Reading side-chain changes in an antibody Fv against an Oceanithermus antitoxin-like protein

The starting design is an antibody Fv that sits across the C-terminal tail and nearby helices of an Xre/MbcA/ParS-like antitoxin toxin-binding domain-containing protein from Oceanithermus, possibly represented by just one domain. All structures and binding outcomes here come from computation, with nothing measured.

Target: MLTPVKELRSKRGRYDTRRIADYLGIPLKQVAEATRVSRQLLYQHPDAPKAQARAAAIERIIADLQTLYGSPEAVRAWMKTPAPVFGDQTAWEMIRLEPQGLEAVEAYVENLKEGNP

Starting Fv: VH: EVQLQESGPSLVKPSQTLSLTCSVTGDSSTSHYKSWIRKFPGNKLEYMGYISYSGLTFYHPSLKSRISITRDTSKNQYYLQLNSVTTEDTATYYCASHRKNVWGAGTTVTVSS VL: DIVLTQSPATLSVTPGDSVSLSCRASQSYIFVVHWYQQKSHESPRLLIKYNKERTSGIPSRFSGSGSGTDFTLSINSVETEDFGMYFCQQKGMDPRTFGGGTKLEIK

This is the structural model for those sequences.
């Protein structure tokens, strides 16, 4: 379990996008893409209000996956492994690059929690 | 309550095409994912593939040249086609919903001359 | 493909015995397995998902554990309705794969 509230939050209680980058082992540029803000904004303000809605959704996905798979290593692997359900993109590519990709990944993770075969 | 039922021939000759239908009832259609899984004599299970809500498919690599999974969403039916069958394809075939891990009852197909 | 090796192939036990069924993965990055029960003339039933989470309606005598490549399904005090086949499954890599099964039978 990635302690999704406290460890990912700034002093002001908002999600800190640098902590998401650190957890996933990815460049801040990619978190900026995923949260739809510039990298420079996140460098200066990692908890920028403009990033919060998508950062929260990403954190929920991470928390759910860690509950299901039990380790940060497993979550990173899952996020970065191409899947046919995502047209051979990774879940992280879906979140970053596709207009409805975040919602598609959220829906798929809910399906995983229900125990698909 | 979601229910799945497989239908099709119980006997198919070698080199022919096996065609099965999965009919789904009770599904509110929040997910259109369906999988095909088969159980061989000797109790071995093989995941054959699936079709997603958007129509994307995954096929087991050993079957990729011979398998097709398709659907008709207006009839809520899902189809398995397996070409050029041999006696090694004798199995019980299941369709399964990704939602709630619900399986059909299965249909046994024997491939013999 | 990820190979899941289940052992033993057959367990012969008396009702009331406690047993453990093993599932070993050929590679460690799958992280979890799921366990199915299949009784004669029935479709498979999901018992345990994600190593240890019982599905709704599964009795507490069933439990799962494991990590890395070694996973275990435990049945505390086997009941007569528990006899049948048990399969582990991985979904961490495509193609998804099942273990070869363990048959639980009356001694």
């Amino acid at each position: 379990m990635l302690t999704p509230v406290k460890e990912l939050r700034s002093k002001r209680g908002r999600y800190d996008t640098r902590r998401i980058a650190d957890y996933l082992g990815i460049p801040l540029k990619q978190v900026a893409e995923a949260t739809r803000v510039s990298r420079q904004l996140l460098y200066q303000h990692p908890d920028a209000p403009k990033a919060q809605a998508r950062a929260a959704a990403i954190e929920r996905i991470i928390a759910d996956l860690q509950t299901l798979y039990g380790s940060p290593e497993a979550v990173r692997a899952w996020m970065k492994t191409p899947a046919p359900v995502f047209g051979d993109q990774t879940a992280w590519e879906m979140i970053r690059l596709e207009p409805q990709g975040l919602e598609a990944v959220e829906a798929y993770v809910e399906n995983l929690k229900e125990g698909n075969p | 309550e979601v229910q799945l039922q497989e239908s099709g021939p119980s006997l198919v000759k070698p080199s022919q095409t096996l065609s099965l239908t999965c009919s789904v009832t009770g599904d509110s259609s929040t997910s259109h994912y369906k999988s095909w899984i088969r159980k061989f004599p000797g109790n071995k299970l093989e995941y054959m593939g699936y079709i997603s809500y958007s129509g994307l498919t995954f096929y087991h690599p050993s079957l990729k040249s011979r398998i097709s999974i398709t659907r008709d969403t207006s009839k809520n039916q899902y189809y398995l086609q397996l070409n050029s069958v041999t006696t090694e394809d004798t199995a019980t075939y299941y369709c399964a919903s990704h939602r709630k891990n619900v399986w059909g009852a299965g249909t046994t197909v024997t491939v013999s001359s | 493909d990820i190979v899941l090796t289940q052992s033993p192939a057959t367990l012969s036990v008396t009702p009331g015995d406690s047993v453990s069924l093993s599932c070993r993965a050929s590679q460690s990055y799958i992280f979890v397995v799921h366990w199915y029960q299949q009784k004669s003339h029935e479709s498979p039933r999901l018992l345990i998902k994600y190593n240890k989470e019982r599905t709704s309606g599964i009795p507490s005598r069933f439990s799962g554990s494991g990590s890395g490549t070694d996973f275990t399904l435990s049945i505390n005090s086997v009941e007569t309705e528990d006899f049948g086949m048990y399969f582990c499954q991985q979904k961490g890599m495509d193609p998804r794969t099942f273990g070869g099964g363990t048959k639980l039978e009356i001694k």

Numbering is sequential along each chain. H: and L: mark heavy and light chain residues, and unprefixed residues belong to the target. Initially, H:Tyr33, H:Tyr50 and H:Phe58 gather around Pro84, Val85 and Tyr108. H:His98, L:Lys91 and L:Arg96 meet the tail at Asn116 and Pro117, while L:Val32 and L:Tyr50 lie against Tyr69. Each candidate is built on and compared with the current lead.

The first candidate changes H:tyrosine 33 to arginine, H:tyrosine 50 to histidine, H:phenylalanine 58 to isoleucine and H:serine 97 to threonine, and predicted affinity falls sharply. No reliable pose emerges. Replacing the aromatic rings around Pro84 and Val85 may be responsible, though no single substitution can be blamed.

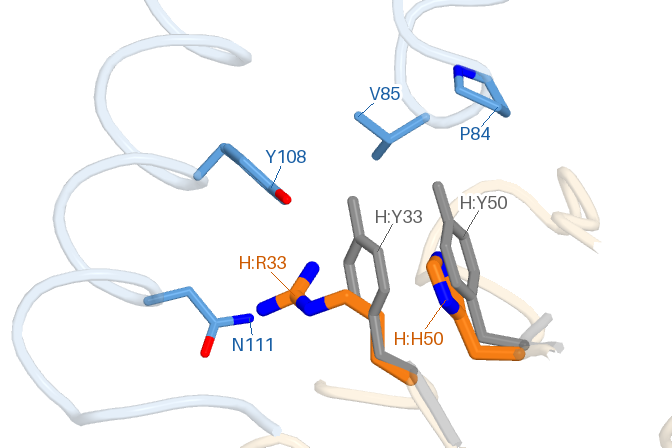
H:tyrosine 33 to arginine and H:tyrosine 50 to histidine on the earlier pose near Pro84, Val85 and Tyr108, with old side chains gray, new ones orange and target residues blue. The close-ups each come from a single predicted structure, whose polar contacts are dashed; only those that persist from model to model count as bonds in the text.

Changing only H:tyrosine 50 to phenylalanine, in CDR-H2, is predicted to be damaging. The tyrosine hydrogen-bonds to the Val85 backbone, and the variant cannot be placed with confidence, so this pose probably depends on the hydroxyl.

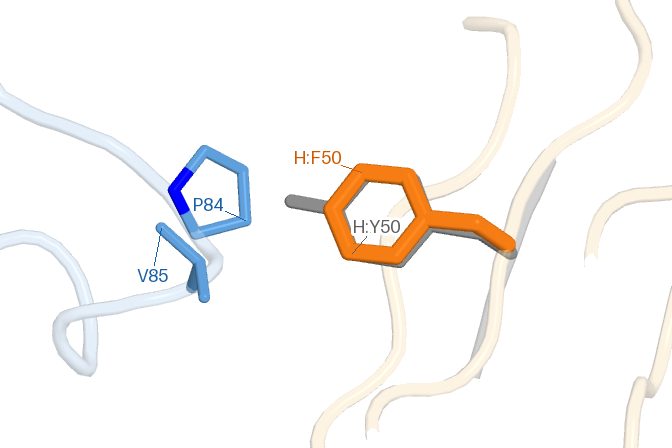
H:tyrosine 50 to phenylalanine, overlaid on the earlier pose beside Pro84 and Val85.

With H:tyrosine 53 to phenylalanine and L:isoleucine 30 to threonine, predicted binding is greatly reduced. The tyrosine only grazes Ala104 and the isoleucine has no consistent partner, so the contacts do not explain this, and the variant's pose is uncertain.

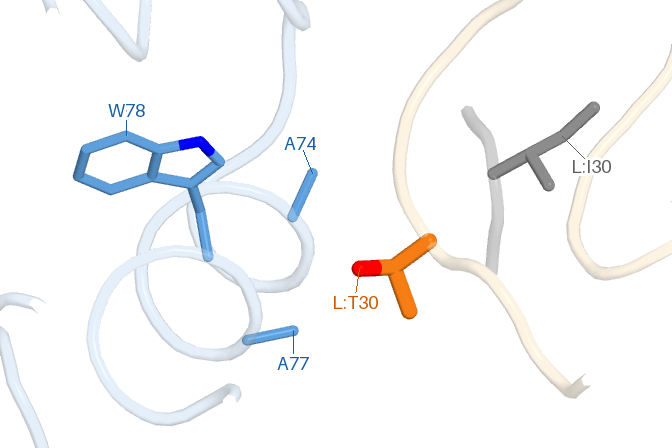
L:isoleucine 30 to threonine near Ala74, Ala77 and Trp78.

Next come H:leucine 56 to phenylalanine, H:phenylalanine 58 to leucine, L:isoleucine 30 to valine and L:aspartate 94 to tyrosine. Predicted affinity falls. H:Phe58 and L:Asp94 both rest against Pro84 in the lead, and reshaping them may spoil that fit, but there is no dependable pose to check.

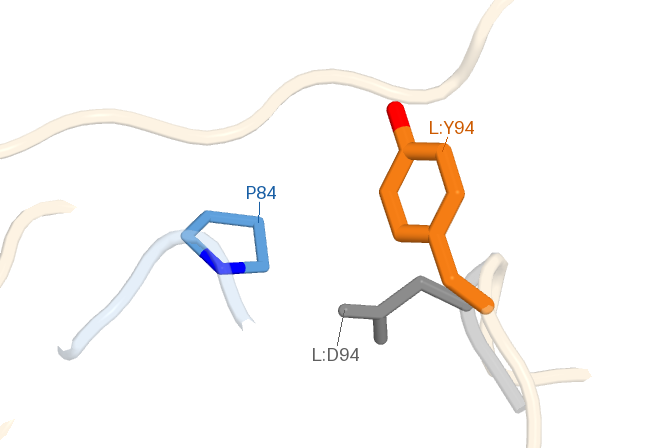
L:aspartate 94 to tyrosine, overlaid on the earlier pose beside Pro84.

Pairing H:leucine 56 to phenylalanine with L:arginine 96 to proline reduces predicted binding. The leucine only skims the Val85 loop, whereas the arginine hydrogen-bonds to Tyr108 and the Pro117 backbone. Proline cannot donate those bonds, a plausible cost, although the pose is again unresolved. The starting design remains the lead.

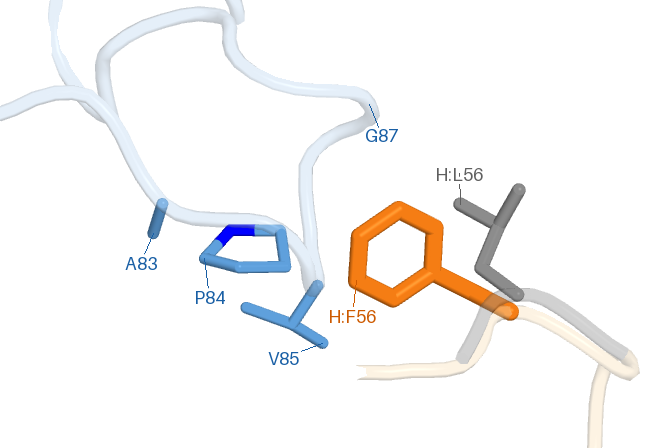
H:leucine 56 to phenylalanine on the earlier pose near Pro84, Val85 and Gly87.

Another candidate combines H:histidine 32 to glycine, H:tyrosine 33 to serine, H:histidine 98 to serine and L:methionine 93 to leucine. Predicted affinity rises sharply, and the pose shifts. In CDR-H3, H:Ser98 hydrogen-bonds to Glu114, where the histidine lay against Asn116 and Pro117. H:Ser33 leaves Val85 and Tyr108 to brush Asn111 and Glu114, L:Leu93 just reaches Thr81, and H:Gly32 has no lasting contact. Meanwhile H:Tyr50 gives up its Val85 bond to sit against Asn111, and H:Phe58 moves from Pro84 to Tyr108. Smaller side chains probably let the tail settle differently, but the credit belongs to the group. All four substitutions carry forward.

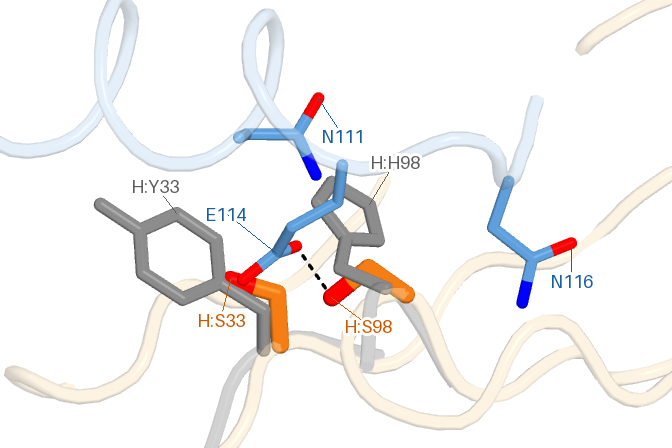
H:histidine 98 to serine and H:tyrosine 33 to serine near Asn111, Glu114 and Asn116, with the old binder overlaid on the new pose.

Substituting H:arginine 99 to proline along with L:valine 32 to alanine is predicted to be damaging. Both positions keep their partners, Glu114 and Tyr69 respectively, but L:Tyr36 and L:Lys91 lose contact with Pro117. A stiffer CDR-H3 or thinner cover over Tyr69 could each contribute.

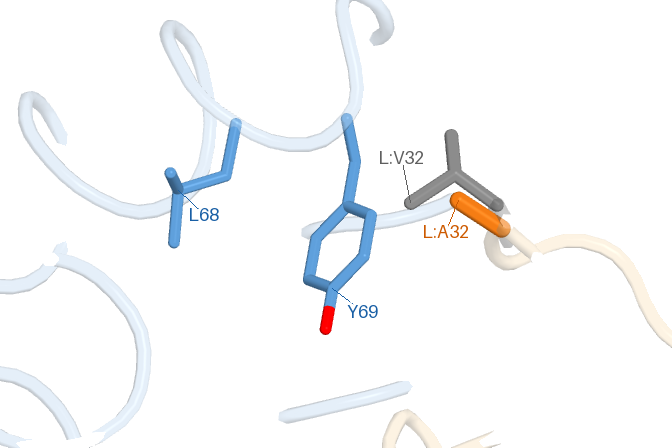
L:valine 32 to alanine beside Leu68 and Tyr69.

L:arginine 96 to tyrosine, in CDR-L3, improves predicted binding. The arginine hydrogen-bonds to Asn111 and the Pro117 backbone. Tyrosine keeps the Asn111 bond and adds contact with Tyr108 and Leu112, while H:Tyr47 picks up a bond to the Pro117 backbone. A ring with a polar tip seems well suited to this partly hydrophobic helix face. This becomes the current lead.

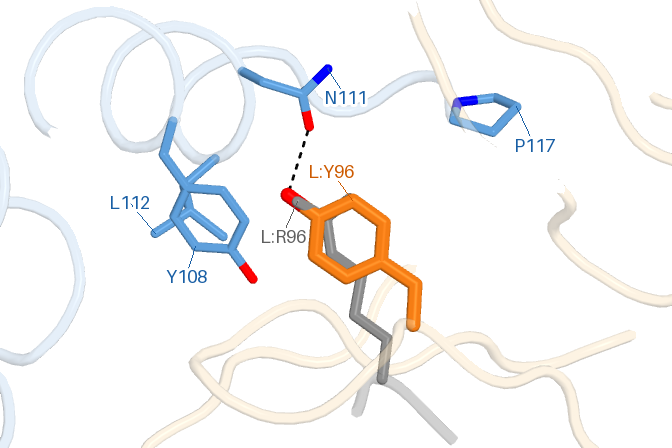
L:arginine 96 to tyrosine among Tyr108, Asn111, Leu112 and Pro117.

For H:glycine 32 to arginine, H:phenylalanine 58 to tyrosine, L:phenylalanine 31 to leucine and L:glycine 92 to arginine together, predicted affinity falls steeply. No trustworthy pose results. In the lead, the L:Gly92 backbone bonds to Tyr108, and H:Phe58 lies among Val85, Ala104, Ala107 and Tyr108. An arginine might crowd the first site, and a hydroxyl might sit poorly in the second.

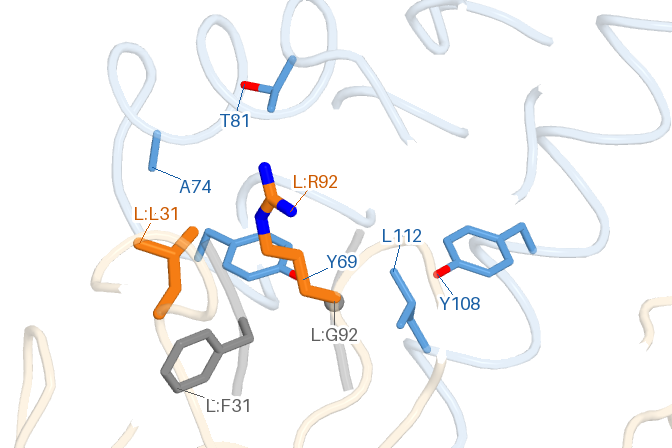
L:glycine 92 to arginine and L:phenylalanine 31 to leucine near Tyr69, Thr81 and Tyr108.

L:threonine 55 to leucine leaves predicted binding essentially unchanged. Neither side chain at this CDR-L2 position consistently reaches the target, which probably explains the indifference. The threonine stays.

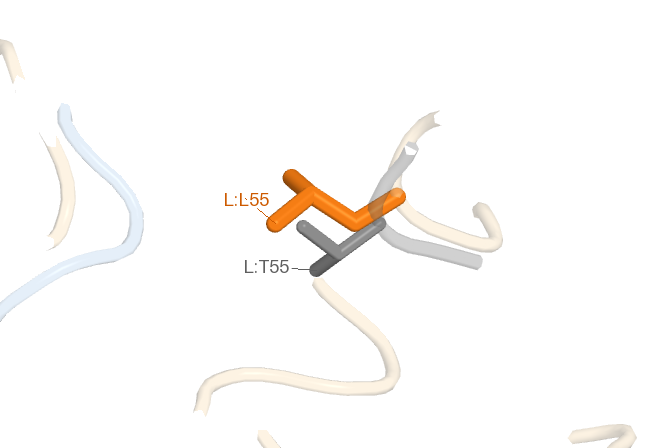
L:threonine 55 to leucine, with no target residue close enough to draw.

L:isoleucine 30 to lysine, in CDR-L1, is predicted to be severely damaging. By now the isoleucine nestles against Tyr69, Ala77 and Trp78. Lysine merely grazes Tyr69, and L:Val32 loses its hold on that residue too. This hydrophobic patch appears to be a poor home for a charge.

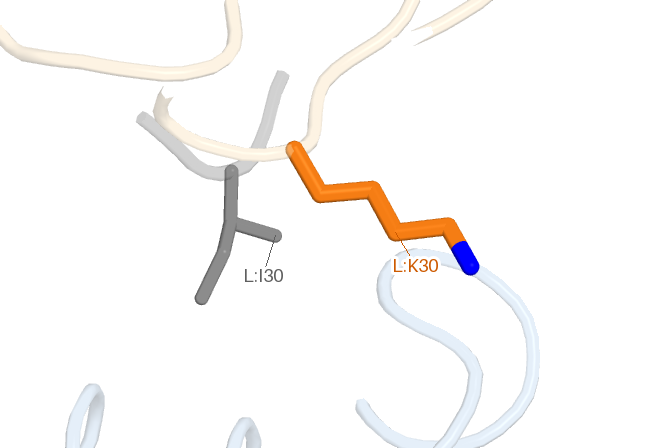
L:isoleucine 30 to lysine, with the old binder overlaid on the new pose.

When the substitution is H:serine 98 to isoleucine, predicted affinity drops a long way. Serine contacts Glu114 and hydrogen-bonds to the backbone of Asn116 and Pro117, while isoleucine manages only a glancing touch on Pro117. The bonds from H:Ser33 to Asn111 and from H:Val102 to Asn116 also disappear. A bulky, branched side chain without a hydroxyl likely displaces the tail.

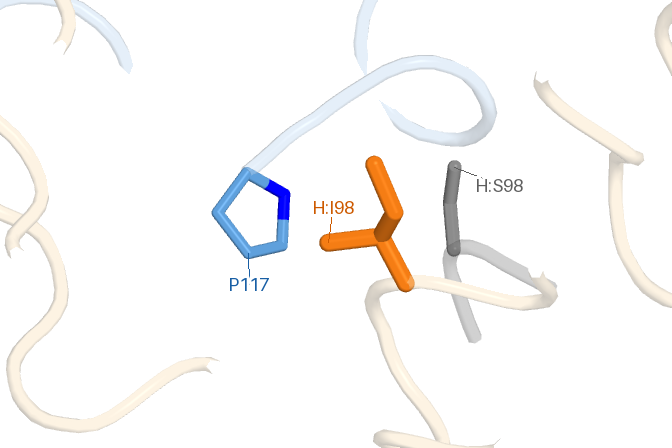
H:serine 98 to isoleucine near Pro117, with the old binder overlaid on the new pose.

Combining H:tyrosine 50 to phenylalanine with L:valine 32 to leucine is predicted to be advantageous. H:Phe50 keeps Asn111 and adds Tyr108, L:Leu32 extends from Tyr69 to Leu68, and H:Ser33 gains hydrogen bonding to Glu114. The same heavy chain substitution hurt the starting design, but the Val85 bond went with the pose shift, so the hydroxyl is presumably dispensable now. Either substitution could supply the gain, and both enter the lead.

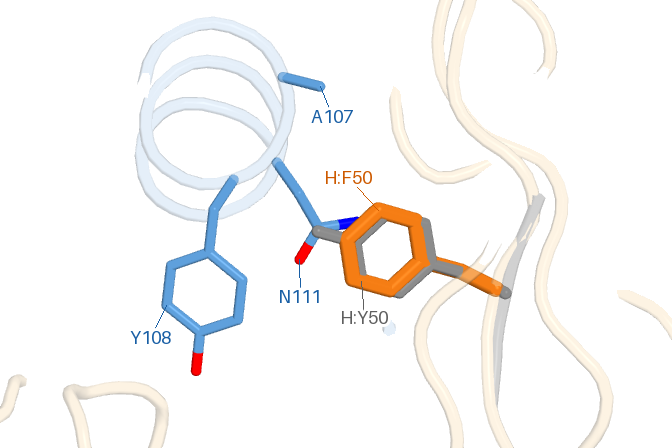
H:tyrosine 50 to phenylalanine beside Ala107, Tyr108 and Asn111.

Predicted binding is reduced by L:tyrosine 96 to lysine. Lysine preserves the Asn111 hydrogen bond but gives up the packing against Tyr108, Asn111 and Leu112. Together with the earlier arginine, this suggests the bond alone is worth less than the bond plus a ring.

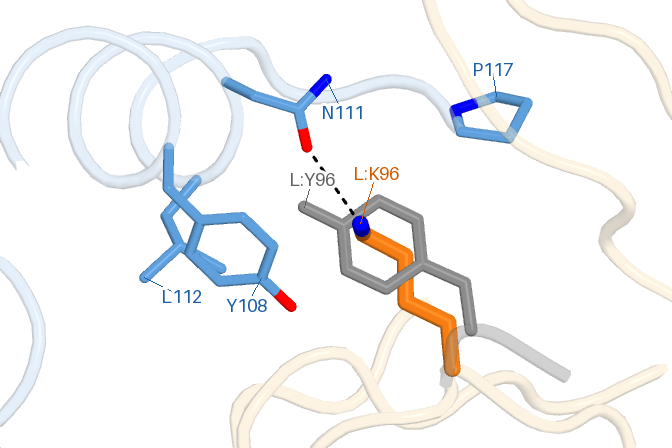
L:tyrosine 96 to lysine among Tyr108, Asn111, Leu112 and Pro117.

H:arginine 99 to lysine is predicted to be tolerated, with no clear gain. Both long, positive side chains lie against the acidic Glu114 and seem interchangeable there. The lead keeps arginine.

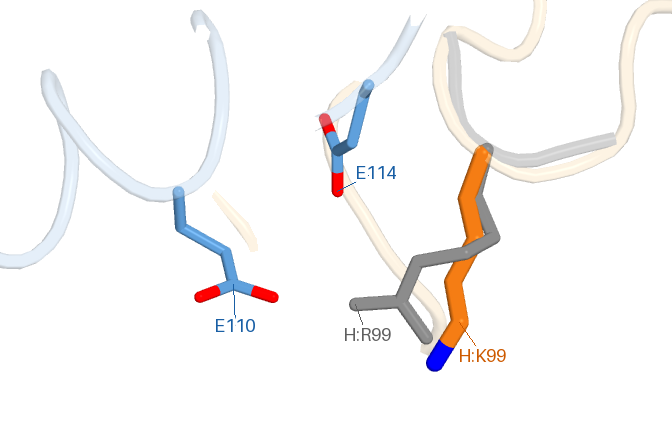
H:arginine 99 to lysine near Glu110 and Glu114.

With H:serine 97 to threonine, predicted affinity holds about level. This position bonds to Asn116 through its backbone, which threonine does equally. H:Ser33 loses its bonding to Glu114 and L:His34 gains contact with Gly115, with little net effect. Serine is retained.

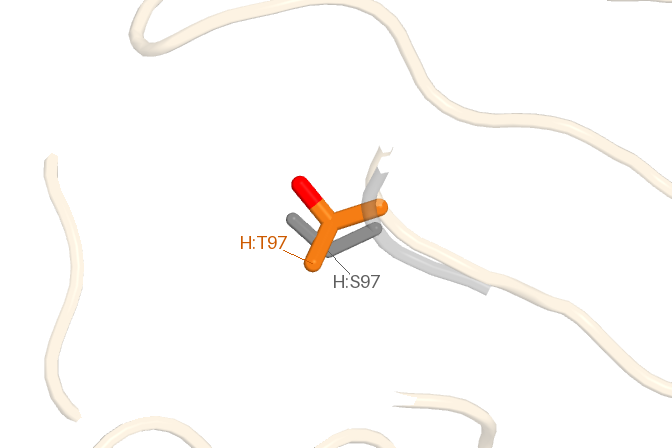
H:serine 97 to threonine, with no target residue close enough to draw.

A candidate carrying H:leucine 56 to phenylalanine, L:isoleucine 30 to leucine, L:leucine 32 to lysine and L:tyrosine 96 to tryptophan leaves predicted binding roughly unchanged. H:Phe56 extends from Glu103 and Ala104 to Gln100 and Ala107. L:Trp96 keeps the tyrosine's packing but bonds to Tyr108 instead of Asn111. L:Leu30 trades the isoleucine's patch for Ala74, and L:Lys32 trades hydrophobic contact for a bond to the Leu68 backbone. Gains and losses may cancel, and none of these is adopted.

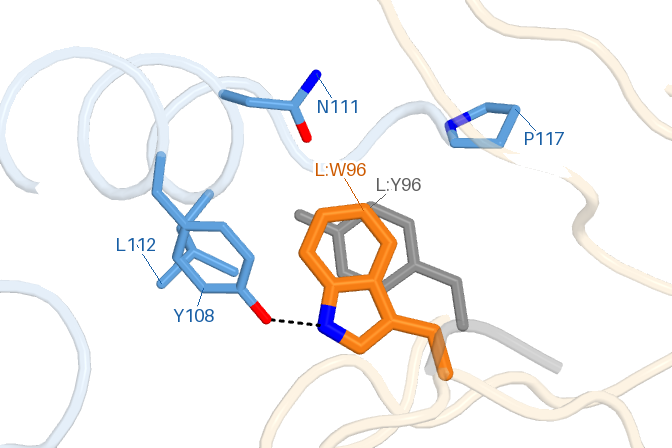
L:tyrosine 96 to tryptophan among Tyr108, Asn111, Leu112 and Pro117.

The best design overall therefore differs from the start by H:Gly32, H:Ser33, H:Phe50, H:Ser98, L:Leu32, L:Leu93 and L:Tyr96. Its predicted binding is greatly improved, and its modelled interface is confident.

Final Fv: VH: EVQLQESGPSLVKPSQTLSLTCSVTGDSSTSGSKSWIRKFPGNKLEYMGFISYSGLTFYHPSLKSRISITRDTSKNQYYLQLNSVTTEDTATYYCASSRKNVWGAGTTVTVSS VL: DIVLTQSPATLSVTPGDSVSLSCRASQSYIFLVHWYQQKSHESPRLLIKYNKERTSGIPSRFSGSGSGTDFTLSINSVETEDFGMYFCQQKGLDPYTFGGGTKLEIK

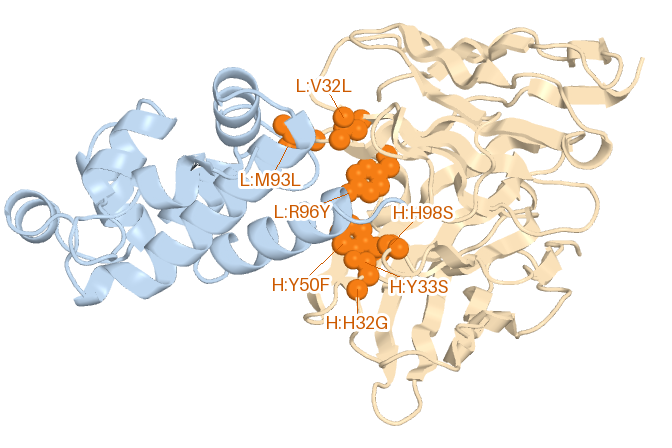
The whole final complex, with the target pale blue, the binder pale orange and side chains that differ from the start as orange spheres.

Against this target, the predictions favor room and hydrogen-bond partners for the tail from Glu114 to Pro117. Small polar serines at H:33 and H:98 provide that, supported by L:Lys91 and framework residues including H:Tyr47, H:Trp103 and L:Tyr36. The helix face around Tyr108, Asn111 and Leu112 favors aromatic rings at H:50, H:58 and L:96, the last able to hydrogen-bond as well. The patch formed by Leu68, Tyr69, Ala77 and Trp78 favors aliphatic side chains, with isoleucine at L:30 and leucine at L:32.

The predictions argue against bulk at H:98, lysine at L:30 and flexible positive side chains in place of the ring at L:96. Glycine at H:32 and L:92 is prudent to keep, although that evidence comes only from combined substitutions. L:55, H:97 and H:99 accept the replacements tried singly, with no predicted benefit.